Let's begin with the starting design, a 122-residue nanobody that sits across several strands and neighbouring loops of its target, a bacterial enolase C-terminal domain-like protein.

Here is the nanobody: QVQLVESGGGVVQAGGSLRLSCAASGSSIRVLQMAWYRQAPGNVRRLVAAINLVTGKINYEDSVRGRFTISRDNAENTVSLQMNSLKPEDTAIYYCNVFVKDLRTGERYNSWGQGTQVTVSS

And here is the target: HADTPDAMREYVAKHRELGYLGHSVKIGAVDSEGGPVLDAERIKASLADQKPGEFFIVDANGGLTPEMALRIFRLLPKGLDFVLEAPCKTWRETKSLRQRCDVPFSLDEL

Predicted starting complex, target first:
Amino acid sequence: HADTPDAMREYVAKHRELGYLGHSVKIGAVDSEGGPVLDAERIKASLADQKPGEFFIVDANGGLTPEMALRIFRLLPKGLDFVLEAPCKTWRETKSLRQRCDVPFSLDEL
Amino acid sequence: QVQLVESGGGVVQAGGSLRLSCAASGSSIRVLQMAWYRQAPGNVRRLVAAINLVTGKINYEDSVRGRFTISRDNAENTVSLQMNSLKPEDTAIYYCNVFVKDLRTGERYNSWGQGTQVTVSS
Repeated sequence: HADTPDAMREYVAKHRELGYLGHSVKIGAVDSEGGPVLDAERIKASLADQKPGEFFIVDANGGLTPEMALRIFRLLPKGLDFVLEAPCKTWRETKSLRQRCDVPFSLDEL
Repeated sequence: QVQLVESGGGVVQAGGSLRLSCAASGSSIRVLQMAWYRQAPGNVRRLVAAINLVTGKINYEDSVRGRFTISRDNAENTVSLQMNSLKPEDTAIYYCNVFVKDLRTGERYNSWGQGTQVTVSS
């Protein structure tokens, strides 16, 4: 469920107060206003207070094209540490994207 | 639900070594990260070491870097913390934490072990 950047930052902060290192946040909502620009803001807000050892899954739920994802990455500051899950709808798109960036992917097929 | 089995705590003299182990098990789960925390009396629980099982990235608290080693064991979803050159300030309850995906629902959650006491005497 993709929320506003502020709501996502609050969600992560609340879970951090509970002592959790692992965080899962959602992007890639189809037909939402803002598209890649808003998704970049979502990622930045979610990771804004990232602590050493925190593990962030950014889950796109297949909602991006390779070009949308690359635009998101270009809008991100350097050094953000996250794993991108299910970036694209198809394997062919995901394979294409993987060859064009160094962001780690989570591609569970179970 | 994921189940955690911690082992390896105990009492040791300063300069000694201990090896902690944490095994995560459960039906239809994928373990994404395993970590060790510790809590000394009167203090908050703080990260000691973490291993990202998706990327292999390892993170250590500064005070343990070079003395402690987190590693994956041959056993599935099992990590160890090798603690060398132990000091009295390492005395704490050590907790295993896992970040897990439930493969049936897709939900992700954190889970804590019960903790194991490590006591380092002078």

We number sequentially along each chain, without an antibody numbering scheme. All structures and binding outcomes here are predictions, with no affinity measurements behind them.

Look first at target Phe55, where all three of the binder's CDR loops meet. Elsewhere, binder Arg30, Lys101 and Arg108 face an acidic patch of target Asp59, Glu85 and Asp108, while the framework covers target Leu21. A script now makes one swap at a time in the best binder so far, which we'll call the incumbent.

## Design 1: Val54Ile

In CDR2, Val54 rests against target Phe55 and Val83, and Val54Ile adds one carbon. Binding is expected to stay about the same, so the starting design remains the incumbent. Isoleucine touches the same pair, apparently gaining little from its extra bulk.

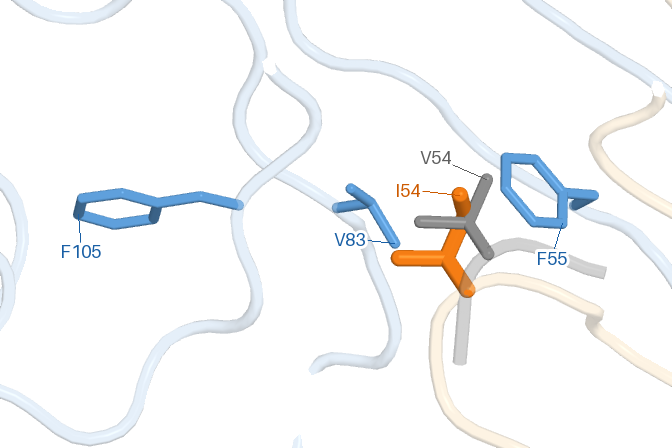
Val54Ile near target Phe55 and Val83, with the old side chain gray, the new one orange and target residues blue. The close-ups each come from a single predicted structure, whose polar contacts are dashed; a bond that most other predictions lack is treated as absent in the text.

## Design 2: Arg108Tyr

Arg108, in CDR3, lies against target Ser24 and Ile57, hydrogen-bonds to that serine, and forms salt bridges with target Asp59 and Glu85. With Arg108Tyr, the design is expected to be a stronger binder and becomes the incumbent.

Tyrosine gives up the salt bridges, stays against Ser24 and Ile57, and now hydrogen-bonds to Glu85. Binder Phe99 also reaches Ile57. A ring probably fits this partly nonpolar surface better than a flexible, charged chain.

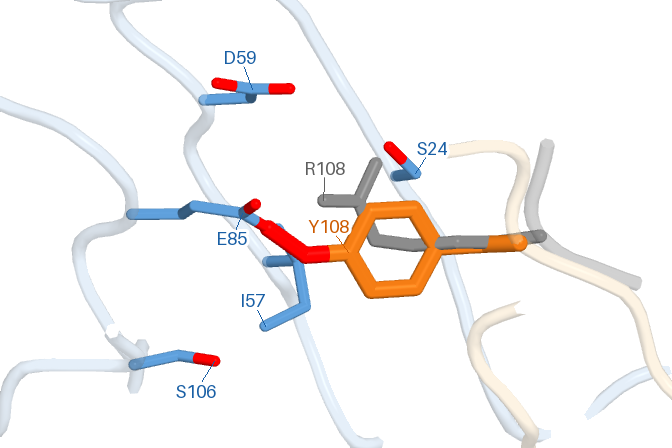
Arg108Tyr among target Ser24, Ile57, Asp59 and Glu85.

## Design 3: Asn52Tyr

Next, Asn52Tyr enlarges a CDR2 residue that touches target Phe55. Predicted binding is comparable, and the incumbent stays. Tyrosine keeps Phe55 and adds a hydrogen bond to the backbone of target Gly53. Elsewhere, CDR3 gains contacts with target Asp59, but binder Gln33, Thr55 and Phe99 lose contacts, so the changes may cancel.

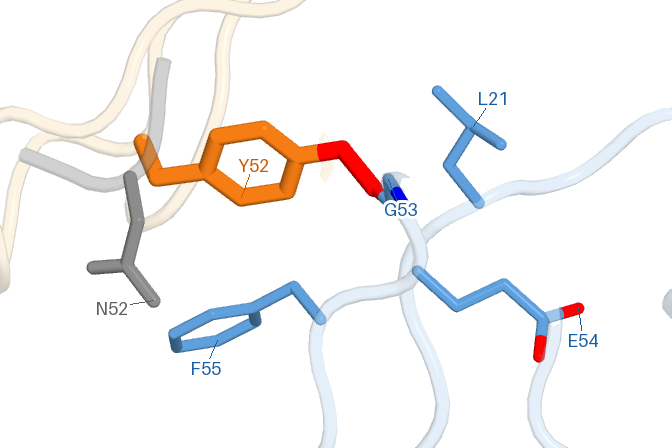
Asn52Tyr beside target Gly53 and Phe55.

## Design 4: Gly56Asp

Gly56Asp puts a charge at a CDR2 position with no lasting target contact. We expect neither a stronger nor a weaker binder, so glycine stays. Aspartate finds no steady partner either, which likely explains the indifference.

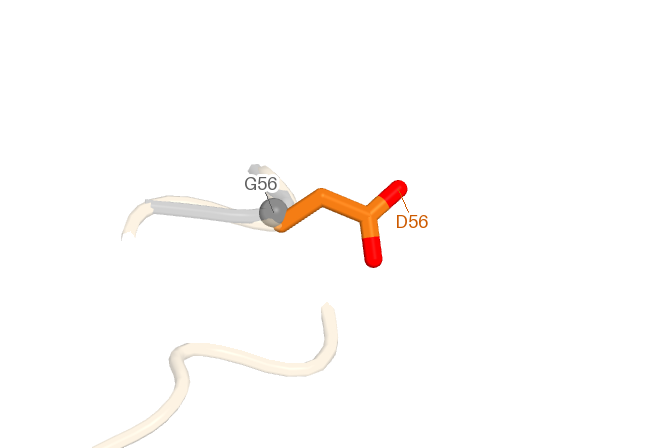
Gly56Asp, with no target residue near enough to draw.

## Design 5: Arg30Gly

In the incumbent, Arg30 of CDR1 hydrogen-bonds to target Ser106 and the backbone of target Leu107. What happens when Arg30Gly removes the side chain? Expected binding holds level, and the incumbent is unchanged. Glycine makes no steady contact, so perhaps those bonds were worth little more than the bonds to water they replaced.

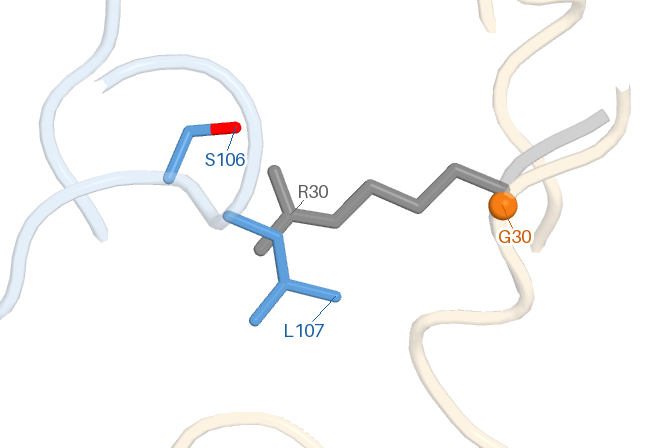
Arg30Gly next to target Ser106 and Leu107.

## Design 6: Asn52His

Back at the asparagine touching target Phe55, we have Asn52His. This design is expected to be a weaker binder and is set aside.

Like tyrosine, histidine keeps Phe55 and bonds to the backbone of target Gly53, so that bond evidently guarantees no gain. Binder Arg30 gains contact with target Asp108, while binder Phe99 loses target Ile57 and binder Tyr108 loses its bond to target Glu85. Size alone is an unlikely cause, since tyrosine is tolerated, and the contacts leave the reason uncertain.

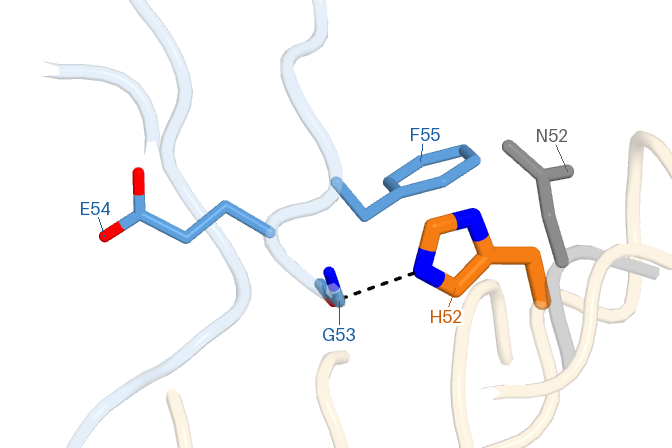
Asn52His alongside target Gly53 and Phe55.

## Design 7: Lys57His

Lys57 in CDR2 forms a salt bridge with target Asp81, and the swap is Lys57His. The prediction is a weaker binder, so we keep lysine. Histidine only grazes Asp81. Being shorter and mostly uncharged at neutral pH, it probably cannot replace the ion pair.

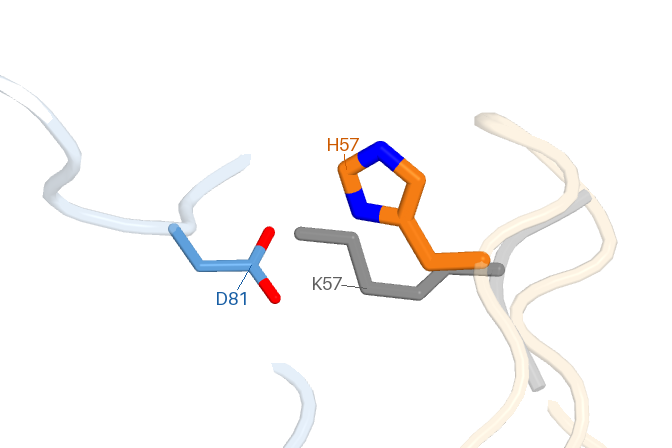
Lys57His opposite target Asp81.

## Design 8: Asn59Gln

Asn59Gln lengthens a CDR2 amide that leans on target Gly53. The design is expected to bind much like the incumbent, which stays. Glutamine reaches target Pro52 as well as Gly53, but that extra loop contact seems to add little.

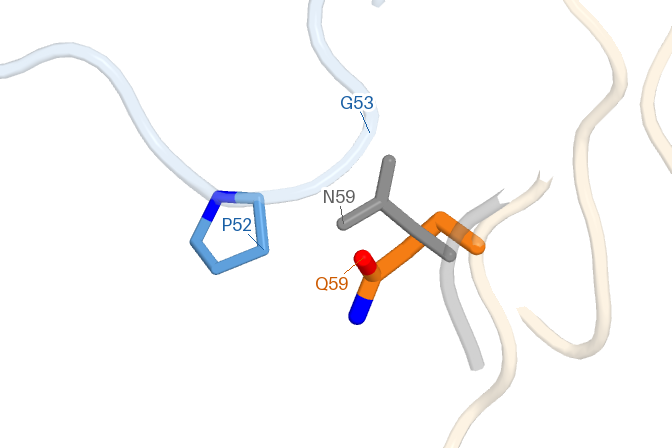
Asn59Gln by target Pro52 and Gly53.

## Design 9: Thr55Pro

Thr55 sits against target Pro104, and Thr55Pro restricts the CDR2 backbone there. No clear change in binding is predicted, so threonine remains. Proline keeps that contact, while binder Val54 loses target Phe55 and Val83, and binder Phe99 loses target Ile57. The contacts don't explain why those losses are tolerated.

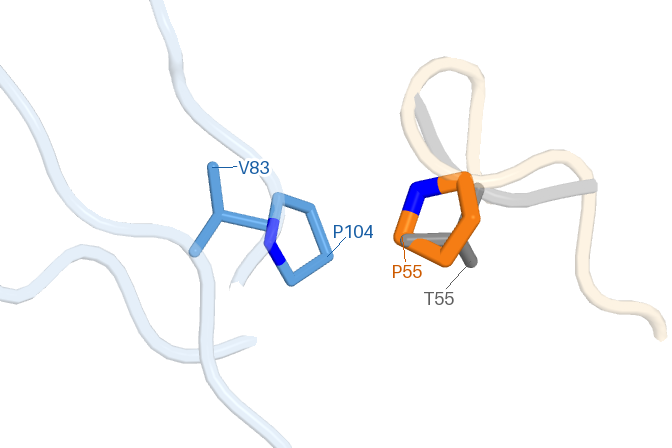
Thr55Pro near target Val83 and Pro104.

## Design 10: Phe99Leu

Now consider Phe99 in CDR3, whose ring spans target Gly22, His23, Phe55 and Ile57. Phe99Leu is expected to give a weaker binder, and it is dropped.

Leucine retains only Gly22 and Phe55. Binder Tyr108 also loses its bond to target Glu85, though binder Trp112 picks up target Tyr20. Designs 3 and 9 lose the Ile57 contact without penalty, so the likelier cost is losing the broad, flat ring and its reach to His23.

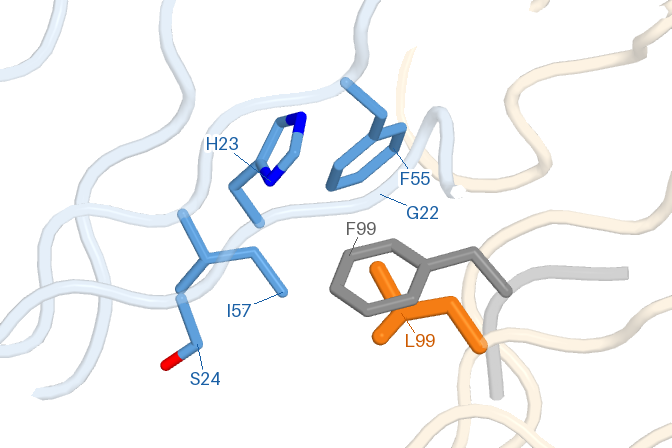
Phe99Leu against target Gly22, His23, Phe55 and Ile57.

## Design 11: Leu103Phe

In the incumbent, Leu103 of CDR3 just brushes target Asp108. After Leu103Phe, expected binding is about equal, and leucine stays. The ring makes fuller contact with that aspartate, while binder Phe99 loses target Ile57. A nonpolar ring presumably gains little against a carboxylate.

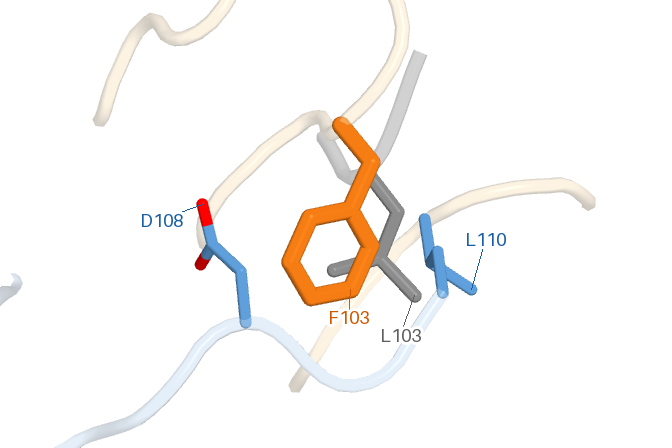
Leu103Phe with target Asp108 and Leu110.

## Design 12: Leu103Met

Leu103Met puts a more flexible chain at that same glancing contact with target Asp108. The prediction is a tie, leaving the incumbent in place. Methionine settles against the aspartate, and binder Tyr108 loses its hydrogen bond to target Glu85. Notice that this makes the same lost bond a doubtful explanation for designs 6 and 10.

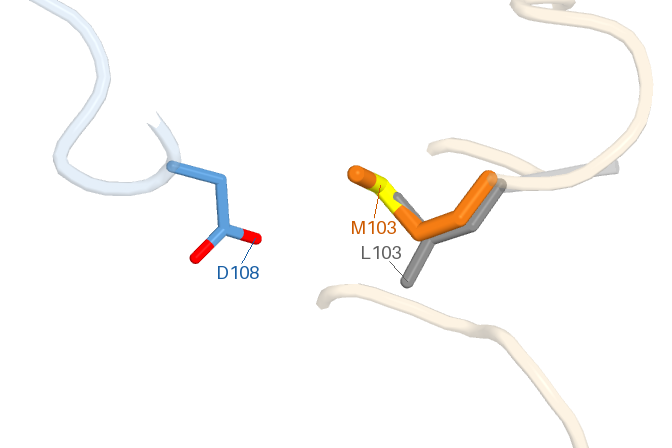
Leu103Met beside target Asp108.

## Design 13: Gln33Asn

Over in CDR1, Gln33 touches target Leu21 and Phe55, and Gln33Asn shortens it by one carbon. We get what is expected to be a stronger binder, so the incumbent now carries Asn33 with Tyr108.

Asparagine keeps Phe55 and lets go of Leu21, and binder Phe99 loses target Ile57. A shorter amide may fit more easily beside Phe55, with less flexibility to give up, but the contacts alone don't account for the gain.

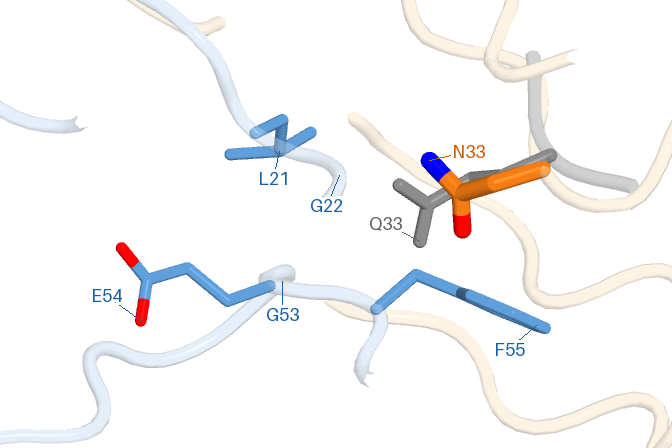
Gln33Asn near target Leu21 and Phe55.

## Design 14: Ser28Ala

Ser28Ala removes a hydroxyl from a CDR1 residue with no steady hold on the target. Predicted binding is essentially unchanged, and the swap is not kept. Alanine is equally unengaged, suggesting that the hydroxyl matters little to the interface.

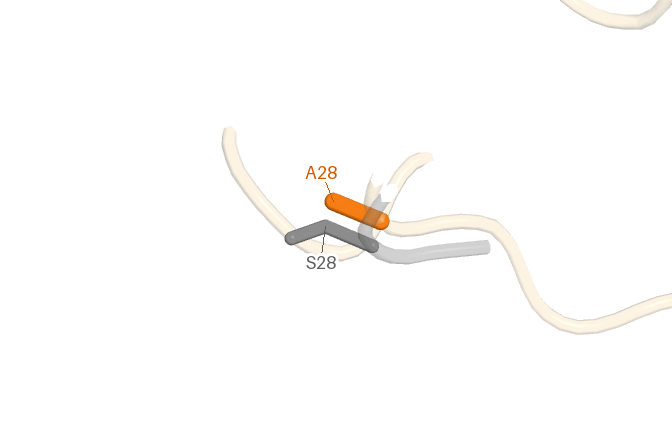
Ser28Ala, with no target residue close enough to show.

## Design 15: Gly56Asp

Gly56Asp returns, now in the incumbent carrying Asn33, where the glycine still lacks a stable target contact. The two designs are expected to bind alike, so the incumbent stands. Aspartate again appears too far from the target to contribute.

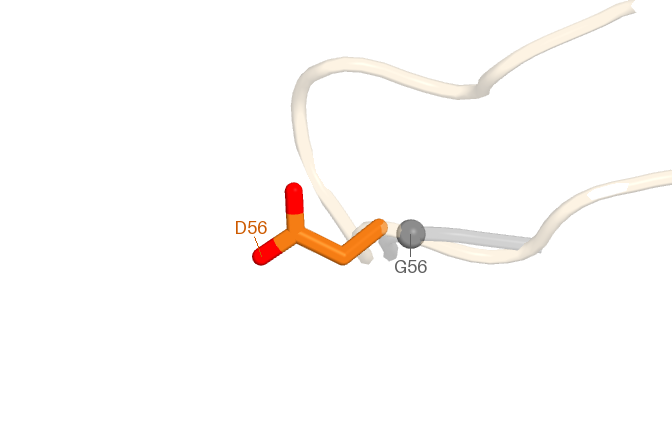
Gly56Asp, with no target residue within drawing range.

## Design 16: Tyr108Phe

Tyr108 currently lies against target Ser24 and Ile57, without a steady hydrogen bond to target Glu85. Tyr108Phe takes away its hydroxyl. The result is expected to be a stronger binder and takes over as incumbent.

Phenylalanine contacts target Ser24, Ile57, Asp59 and Glu85, and binder Lys101 now nestles against Glu85 too. This suggests that the ring is the useful part of tyrosine. Removing a hydroxyl with no steady target partner may spare the cost of stripping away its water.

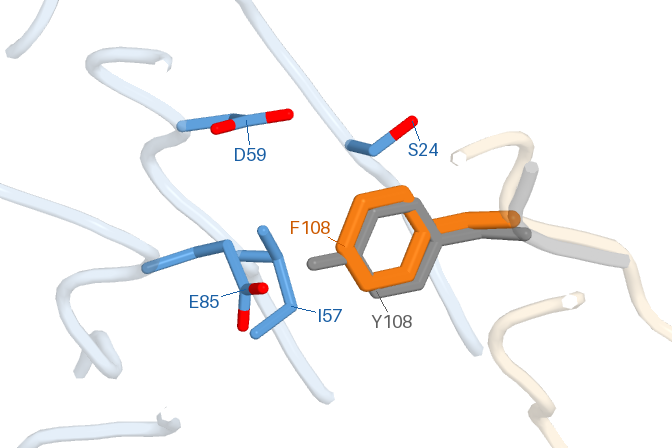
Tyr108Phe among target Ser24, Ile57, Asp59 and Glu85.

## Design 17: Val54Ile

With Asn33 and Phe108 in place, Val54Ile revisits the valine touching target Phe55 and Val83. Binding is predicted to be similar, so valine stays. Isoleucine again finds no new partner. Binder Arg30 loses a salt bridge to target Asp108, and binder Phe108 loses target Asp59, apparently at little cost.

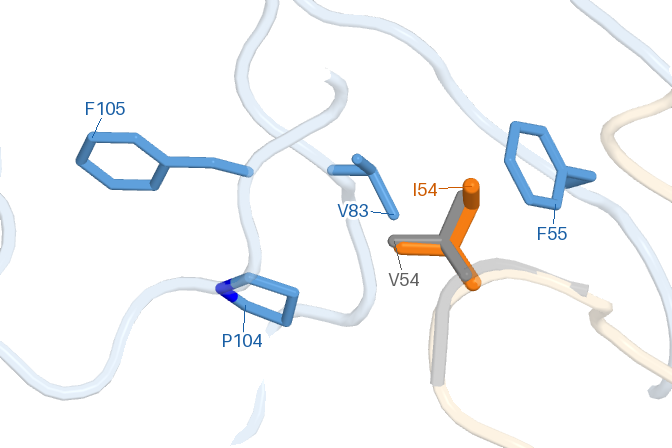
Val54Ile beside target Phe55, Val83 and Pro104.

## What this target wants

The best overall is design 16, which differs from the start by Gln33Asn and Arg108Phe, the latter reached through tyrosine. It is expected to be a far stronger binder than the starting design, and its interface is modelled with confidence.

Here is its sequence: QVQLVESGGGVVQAGGSLRLSCAASGSSIRVLNMAWYRQAPGNVRRLVAAINLVTGKINYEDSVRGRFTISRDNAENTVSLQMNSLKPEDTAIYYCNVFVKDLRTGEFYNSWGQGTQVTVSS

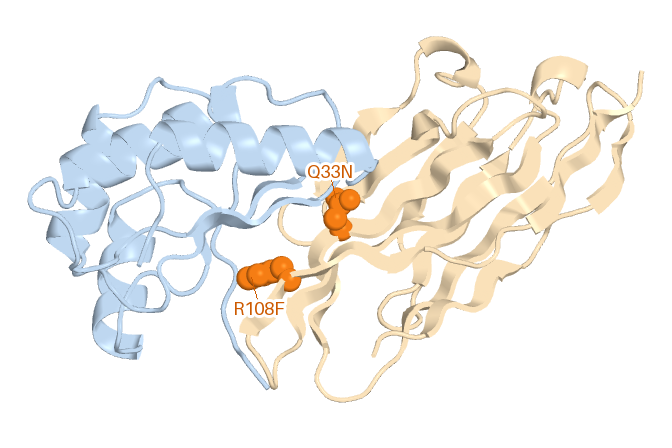
The whole final complex, with the target pale blue, the binder pale orange, and the changed side chains Asn33 and Phe108 as orange spheres.

So what do the predictions favor? First, surround target Phe55, as binder Leu32, Asn33, Asn52, Val54 and Phe99 do. In that group, they prefer phenylalanine to leucine at 99 and the shorter amide at 33. At 52, asparagine serves, tyrosine is tolerated and histidine is disfavored.

Second, they favor an aromatic ring at binder position 108, over target Ser24 and Ile57, with phenylalanine ahead of tyrosine and tyrosine ahead of arginine. Salt bridges have to be judged individually: those of binder Arg108 can go, with binder Arg30 and Lys101 still pairing with the acidic patch, whereas binder Lys57 opposite target Asp81 appears worth keeping.

Finally, the swaps tried at binder positions 28, 30, 54, 55, 56, 59 and 103 make little predicted difference, even when they add contact. The predictions argue against trading away the ring at 99 or the long, positive side chain at 57, and against assuming that more contacts mean a stronger binder.